# Fitting a nanobody to the helices of an Lrp/AsnC regulator

The surface covered by this nanobody was mostly helical, with a few loop residues alongside, and it mixed hydrophobic side chains with charges of both signs. It belonged to an Lrp/AsnC family transcriptional regulator from Aggregatibacter actinomycetemcomitans. All structures and binding outcomes described here were computed, not measured.

Target sequence: VRFIQVFADSIIPNFYVVYFLYWKDQHALHPKKLNCNLLVYVQGTFFEEDPELKERFIFEVKLIPQITECHLMAGSYDFILKMWVSDLEEFNSIKNKYLTKDIGIKTLKSEVSLKTVKSTTELPL

Starting nanobody sequence: QVQLVESGGGLVQPGGRLRLSCAASGFTDYDYIMQWYRQSPGTERELVAAINGLNGRTDYGDSVKGRFTISRDNAKTTVYLEMNSLKPEDTATYYCSALYDGKYYWGRGTQVTVSS

Predicted structure:
Amino acid sequence: VRFIQVFADSIIPNFYVVYFLYWKDQHALHPKKLNCNLLVYVQGTFFEEDPELKERFIFEVKLIPQITECHLMAGSYDFILKMWVSDLEEFNSIKNKYLTKDIGIKTLKSEVSLKTVKSTTELPL
Amino acid sequence: QVQLVESGGGLVQPGGRLRLSCAASGFTDYDYIMQWYRQSPGTERELVAAINGLNGRTDYGDSVKGRFTISRDNAKTTVYLEMNSLKPEDTATYYCSALYDGKYYWGRGTQVTVSS
Repeated sequence: VRFIQVFADSIIPNFYVVYFLYWKDQHALHPKKLNCNLLVYVQGTFFEEDPELKERFIFEVKLIPQITECHLMAGSYDFILKMWVSDLEEFNSIKNKYLTKDIGIKTLKSEVSLKTVKSTTELPL
Repeated sequence: QVQLVESGGGLVQPGGRLRLSCAASGFTDYDYIMQWYRQSPGTERELVAAINGLNGRTDYGDSVKGRFTISRDNAKTTVYLEMNSLKPEDTATYYCSALYDGKYYWGRGTQVTVSS
């Protein structure tokens, strides 16, 4: 806690308390930023067409905060997820707990985003 | 050795309320998703409500939204379903289910009958 040490040597007690509270606020903010360091896109397929399976998947995905987008897709894969995780260990934990063959997922392919070139919620027009 | 035990079912008049409980054992943390399903004879099983044990997020089926509330008490590892404004079409066997550690677990069910 280097900054507190430097200020304590030369500062009145009230200023030291204000600096300590400022330091605590800065550290409280950093853990949240660190928890969102990795963006992963996940594509997957289901075993056989099953309406109950899709309904369960939809309910479960809505309850996982690290999954920030989910789309059911037409084409070569059945869904795509956008996930924000702190690291690959957290990603694997969520995958092993919630994205398993027991819930009906046949295949799963994950890709880490290297760089976000553009991201907007504005629609064209 | 995860076990789910439902309780609180019974007979109630239309417009009444019931509270179902699902007590879980064998969990070593609160990182679960627990759900309530229901099934009437001759129909497909319907997902009624779900809750994430870690963060408390919930979702509901359209047929019960606004009338049913799912909640949790992690100190007891128990999930509740508060059912208000009950209708005859809510008559069903209600099942507790959990997604935990990559697997689904099911309780034996509890009967809810809404009849005059």

Residues are numbered sequentially along each chain, without an antibody numbering scheme. One stretch of the target, from E52 to P65, presented the charged R56, E60 and K62 beside the hydrophobic F59 and L63. Another, from N96 to I103, faced the binder's CDR1 and CDR3 loops. Each mutant was built from the best design so far, called the baseline, and compared with it.

## The CDR1 and CDR2 contacts

The first mutant was D31L/R57Q. Binder D31 formed a salt bridge with target K97 and a hydrogen bond with Y98, while binder R57 lay against target L63 and P65. Carrying both swaps, the nanobody was predicted to be a far weaker binder than the baseline. It could not be placed on the target with confidence. Losing the salt bridge may have hurt, but the effects of the two swaps could not be separated.

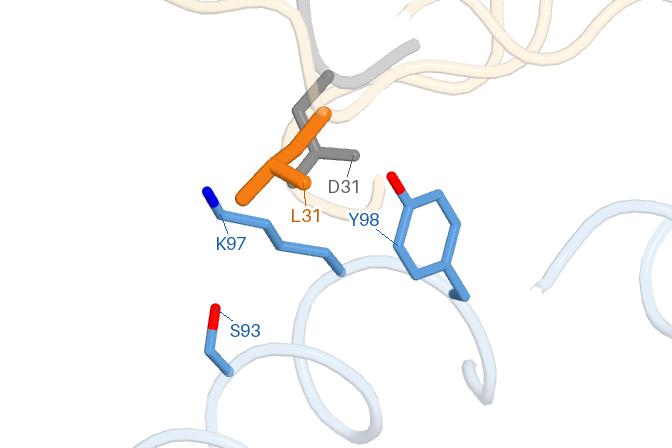
D31L near target S93, K97 and Y98, with the old side chain in gray, the new one in orange and target residues in blue. Only one of the repeated predictions is pictured each time, with dashes for its possible hydrogen bonds; a bond that most other predictions lack is treated as absent in the text.

N52S/R57F changed two CDR2 residues: N52, which hydrogen-bonded to the backbone of target L63, and again R57. Predicted affinity for the target worsened sharply, and no reliable model of the complex emerged. Serine may have been too short to reach that backbone, or phenylalanine too rigid to replace arginine.

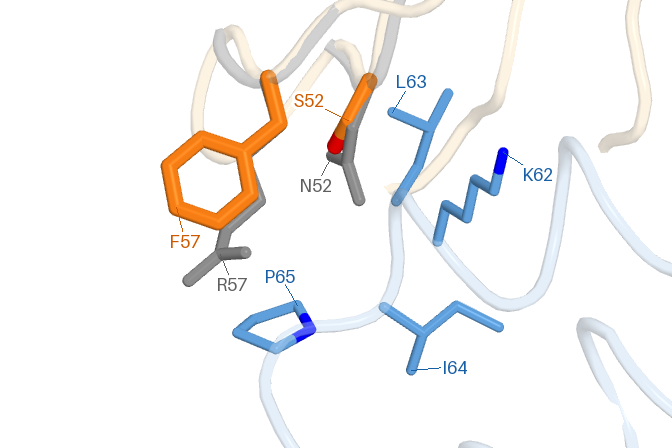
N52S and R57F beside target K62, L63, I64 and P65.

## Around target R56 and F59

Q35E replaced a CDR1 glutamine that only grazed target E60. In this mutant, the binder's modelled hold on the target was stronger, and it became the baseline.

The new glutamate lay against target R56 and E60 and formed a salt bridge with the arginine. Binder Y37 and S97 also gained hydrogen bonds to R56, and binder A50 settled against target F59. This network around the arginine apparently outweighed the cost of putting a negative charge near E60.

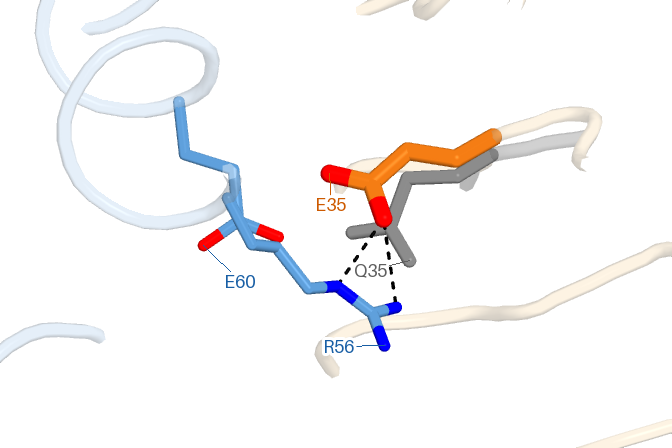
Q35E with target R56 and E60.

Binder D59 rested on target F59 and formed a salt bridge with K62. When D59Y was compared with the baseline, its predicted binding was judged far worse. The model gave no trustworthy placement. Tyrosine might seem a natural partner for a phenylalanine, but it lacks the negative charge that paired with the lysine, and that loss probably mattered.

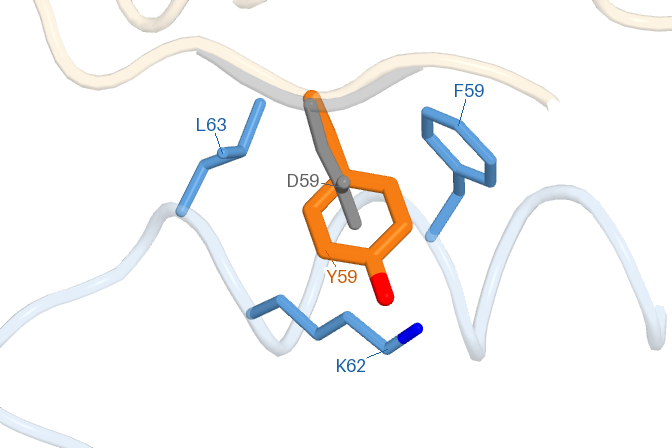
D59Y laid onto the earlier design's pose, with target F59, K62 and L63.

Next came T58S/Y104I. Binder T58 only brushed target L63, whereas Y104 in CDR3 lay against target L53, R56, E60 and I103 and hydrogen-bonded to E60. The computed verdict was that the pair stabilized binding, and both swaps were carried forward.

S58 remained marginal. I104 kept contact with target R56 and I103, and it met D102 through both packing and a backbone hydrogen bond. Binder L99 gained contact with target I103, while binder Y37 stopped packing against R56. The contact changes suggested that a compact hydrophobic residue suited position 104, although neither swap was tested alone.

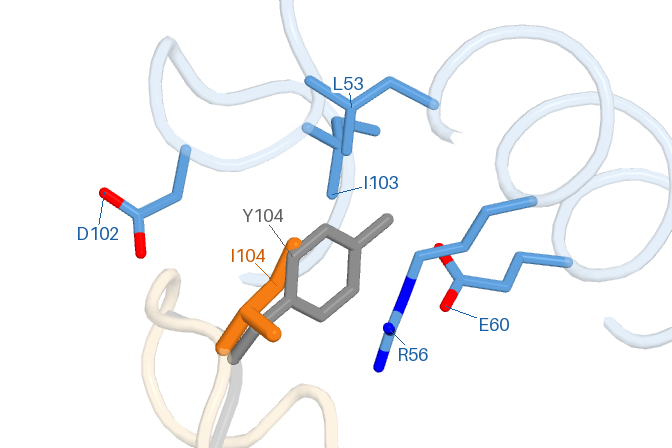
Y104I among target L53, R56, E60, D102 and I103.

## Between target E60 and Y98

Y32I/E35Y replaced binder Y32, which lightly touched target Y98, and the glutamate paired with target R56. The takeaway was that predicted binding deteriorated badly.

I32 made no lasting contact. Y35 lay against R56 and hydrogen-bonded to its backbone, but offered no salt bridge. Binder D31 also lost its links to target K97 and Y98. New contacts, including a salt bridge from binder D29 to K97, apparently did not make up for these losses, and either swap could have contributed.

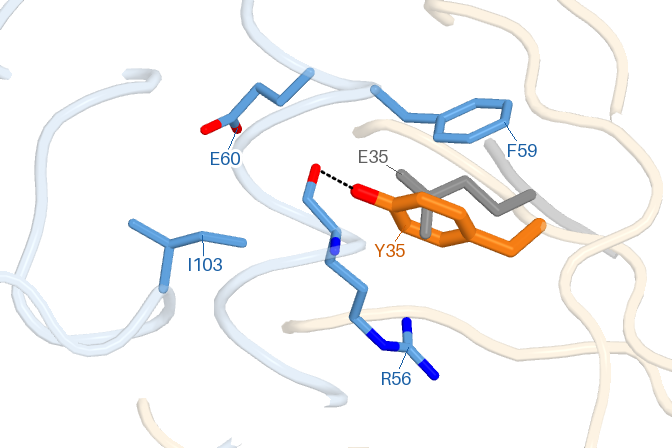
E35Y with target R56, F59, E60 and I103.

Y32F removed only the hydroxyl from that same tyrosine beside target Y98. Carrying it, the nanobody was expected to bind about as well as the baseline, and the swap was not kept. The backbones of binder F32 and D31 gained hydrogen bonds to Y98, with no evident benefit. The hydroxyl appeared to be dispensable.

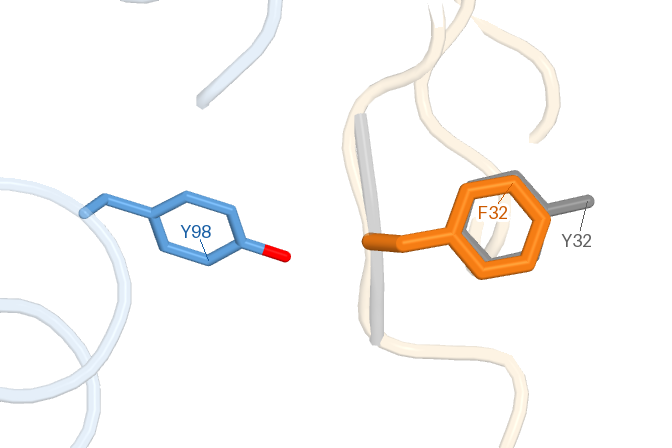
Y32F beside target Y98, with the old binder laid onto the new pose.

L99T altered a CDR3 leucine that sat against target E60, Y98 and I103. Predicted affinity improved, making this mutant the new baseline.

Threonine kept those contacts and added hydrogen bonds to target R56 and E60. The backbones of binder D31 and Y32 gained hydrogen bonds to target Y98, while binder I104 lost its backbone bond to D102. Threonine plausibly suited this mixed patch because it offered a methyl group to the nonpolar neighbours and a hydroxyl to the charged ones.

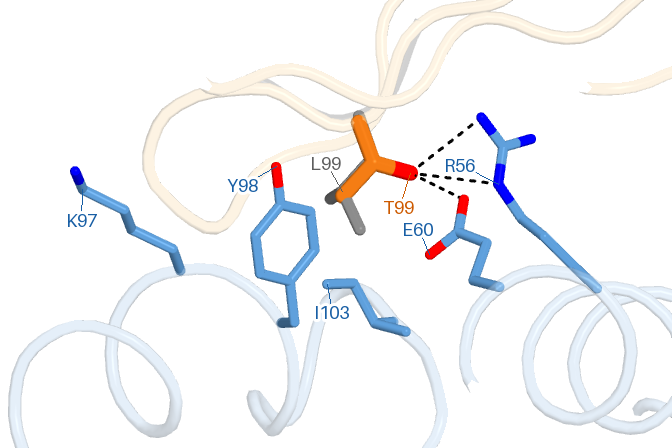
L99T among target R56, E60, K97, Y98 and I103.

## Around target L63 and K97

Binder R57 hydrogen-bonded to the backbone of target K62 and lay across L63 and P65. In the R57K mutant, the modelled hold on the target was essentially unchanged, so arginine stayed. Lysine preserved the hydrogen bond and the L63 contact but gave up P65, suggesting that another long, positive side chain could do the important part of the job.

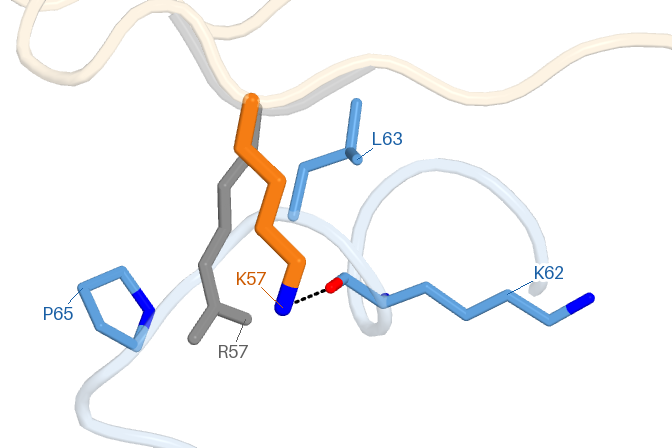
R57K with target K62, L63 and P65.

I33V/G102F changed two loops at once. Binder I33 nestled among target E60, L63, I64 and Y98, while the backbone of binder G102 hydrogen-bonded to target T100 and to the backbone of K97. Set against the baseline, the mutant's predicted binding was judged far worse. No dependable arrangement of the complex was found. Valine may have left a gap, phenylalanine may have crowded a close backbone approach, or both.

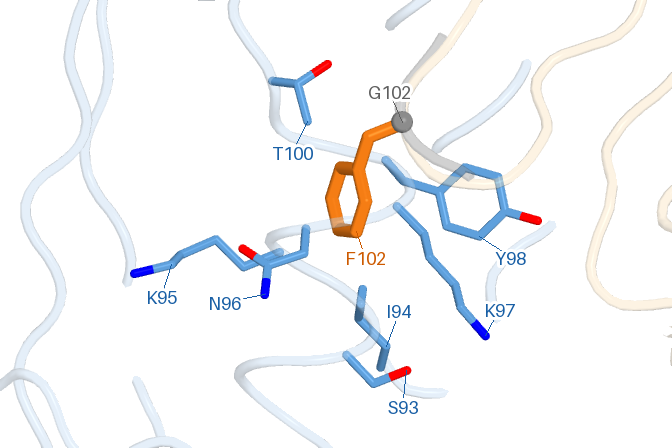
G102F laid onto the earlier design's pose, near target residues including N96, K97, Y98 and T100.

G102T changed that backbone-bonded glycine alone. The computed verdict was that it destabilized binding. Threonine made only glancing contact with target N96, K97, T100 and D102, and the backbone hydrogen bonds were gone. Having no side chain probably let glycine bring the loop close to the target, an explanation that also fitted the phenylalanine-containing mutant.

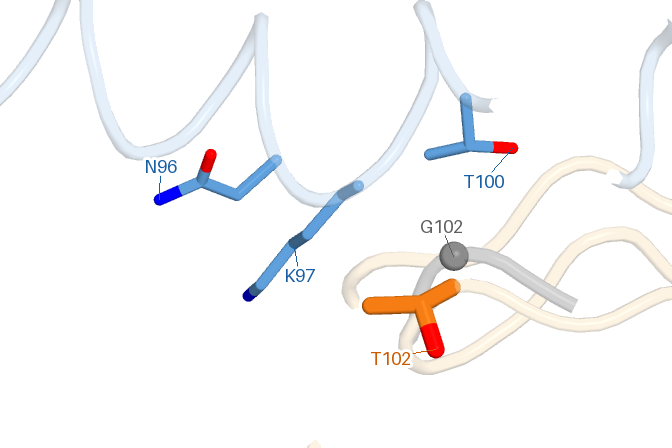
G102T beside target N96, K97 and T100.

I33D put an aspartate where isoleucine had met target E60, L63, I64 and Y98. Here the upshot was a steep deterioration in predicted binding, with no convincing placement of the nanobody. Burying a charge among largely hydrophobic side chains is costly, and the nearby E60 probably added repulsion.

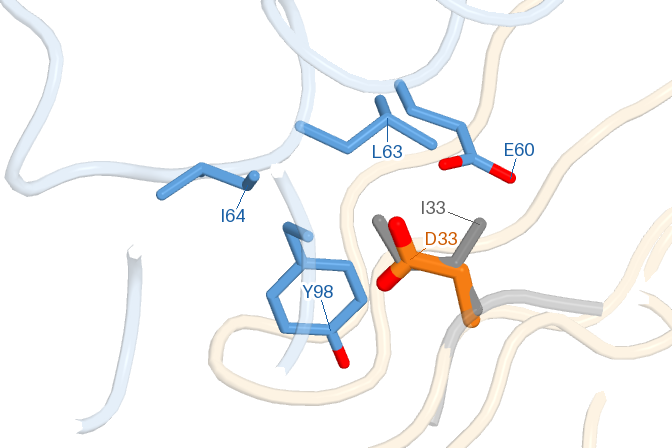
I33D laid onto the earlier design's pose, with target E60, L63, I64 and Y98.

## The charged residues R56, E60 and K62

In T99A/K103N, the first swap replaced the threonine that hydrogen-bonded to target R56 and E60, and the second replaced a lysine that scarcely reached target D102. With both, the nanobody was predicted to be a weaker binder than the baseline.

A99 retained only the contact with target Y98, N103 stayed peripheral, and binder Y37 regained packing against R56. The lost hydrogen bonds and packing at position 99 offered a plausible explanation, though a contribution from K103N could not be excluded.

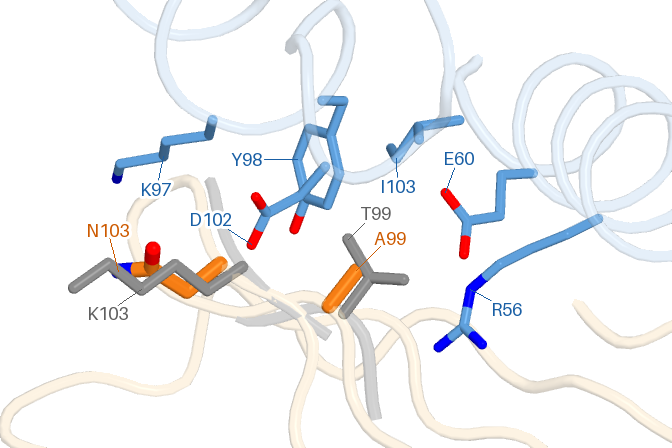
T99A and K103N with target R56, E60, K97, Y98, D102 and I103.

D59S placed a small, neutral residue where aspartate had touched target F59 and paired with K62. Computed affinity worsened greatly. Serine still touched F59, but the salt bridge disappeared. Binder Y37 also lost its contact with target E52 and its hydrogen bond to R56, and binder Y32 lost its backbone bond to Y98, although binder I104 regained one to D102. Since both a large and a small neutral replacement fared badly, the charge was probably what position 59 needed.

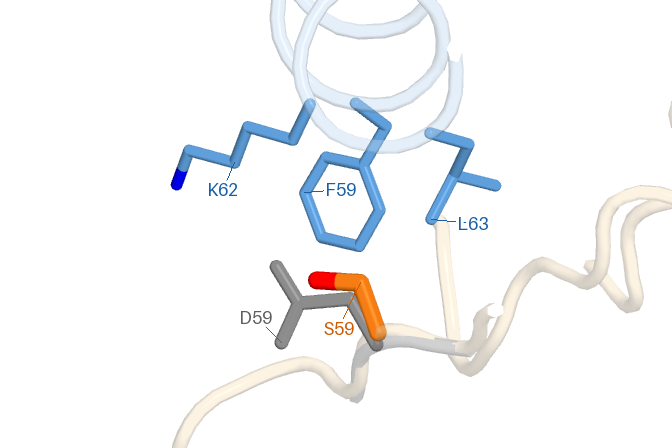
D59S with target F59, K62 and L63.

## CDR1 against target Y98

Y32I was then made alone, replacing a tyrosine whose backbone now hydrogen-bonded to target Y98. In this mutant, the binder's predicted hold was weaker. I32 had no stable target contact, and neighbouring D31 lost its packing and salt bridge with target K97, along with its backbone bond to Y98. Gains elsewhere, including a backbone bond between binder G102 and target N96, apparently fell short. Because phenylalanine had been tolerated, an aromatic ring at position 32 may have helped shape the loop and position D31.

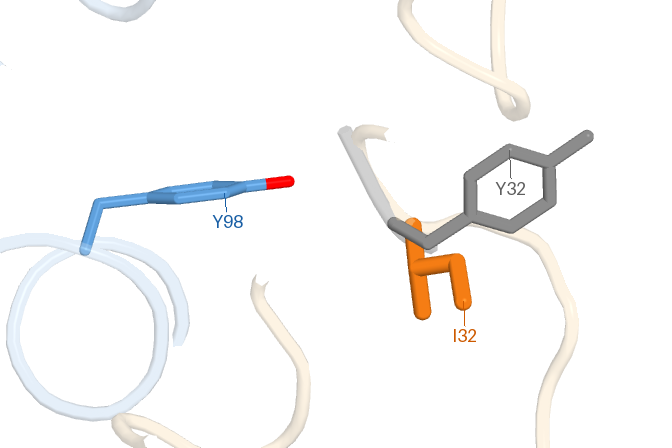
Y32I beside target Y98.

I33Q introduced a neutral, polar side chain at the site bordered by target E60, L63, I64 and Y98. Compared with the baseline, its predicted binding was judged far worse, and the model settled on no credible complex. Charge alone therefore seemed unlikely to explain the aspartate result, since both swaps had removed a hydrophobic side chain from a largely hydrophobic site.

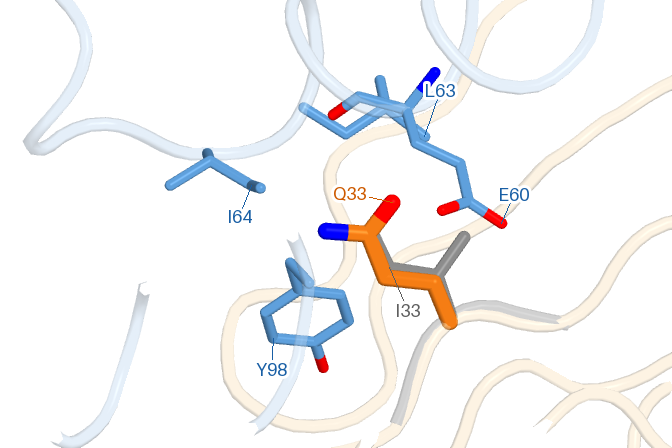
I33Q laid onto the earlier design's pose, with target E60, L63, I64 and Y98.

## The whole interface

The best design carried Q35E/T58S/L99T/Y104I. It was predicted to bind far better than the starting nanobody, and its interface was modelled with confidence.

Final sequence: QVQLVESGGGLVQPGGRLRLSCAASGFTDYDYIMEWYRQSPGTERELVAAINGLNGRSDYGDSVKGRFTISRDNAKTTVYLEMNSLKPEDTATYYCSATYDGKIYWGRGTQVTVSS

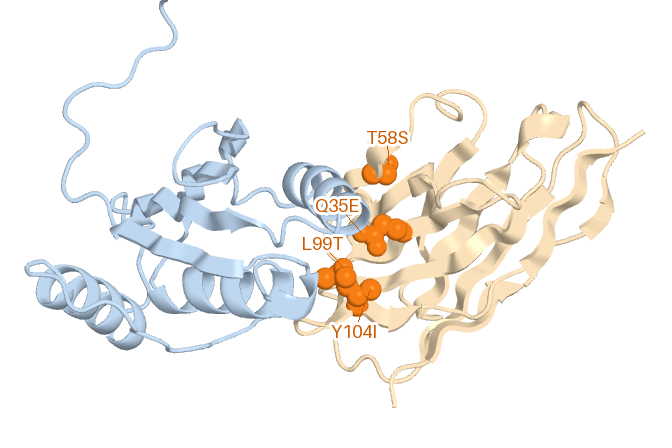
The final complex, with the target in pale blue, the binder in pale orange and the side chains that differ from the start as orange spheres.

The predictions favored a polar network around target R56, with glutamate at binder position 35 and hydrogen bonds from binder Y37, S97 and T99. That threonine also bonded to target E60 and did better than leucine. Nearby, they favored hydrophobic isoleucine at binder position 33, against target L63, I64 and Y98. Isoleucine also suited position 104, though it was only tested together with T58S.

Farther out, the favored binder kept a negative charge at position 59 for target K62, an aromatic ring at 32, and glycine at 102 for close backbone contact. Position 57 accepted arginine or lysine. Binder D31 and N52 retained polar contacts that looked useful, but neither was changed alone.

The swaps to avoid, according to these predictions, were those that put a polar or charged residue at binder position 33, removed the charge at 59, took the ring from 32 or added a side chain at 102.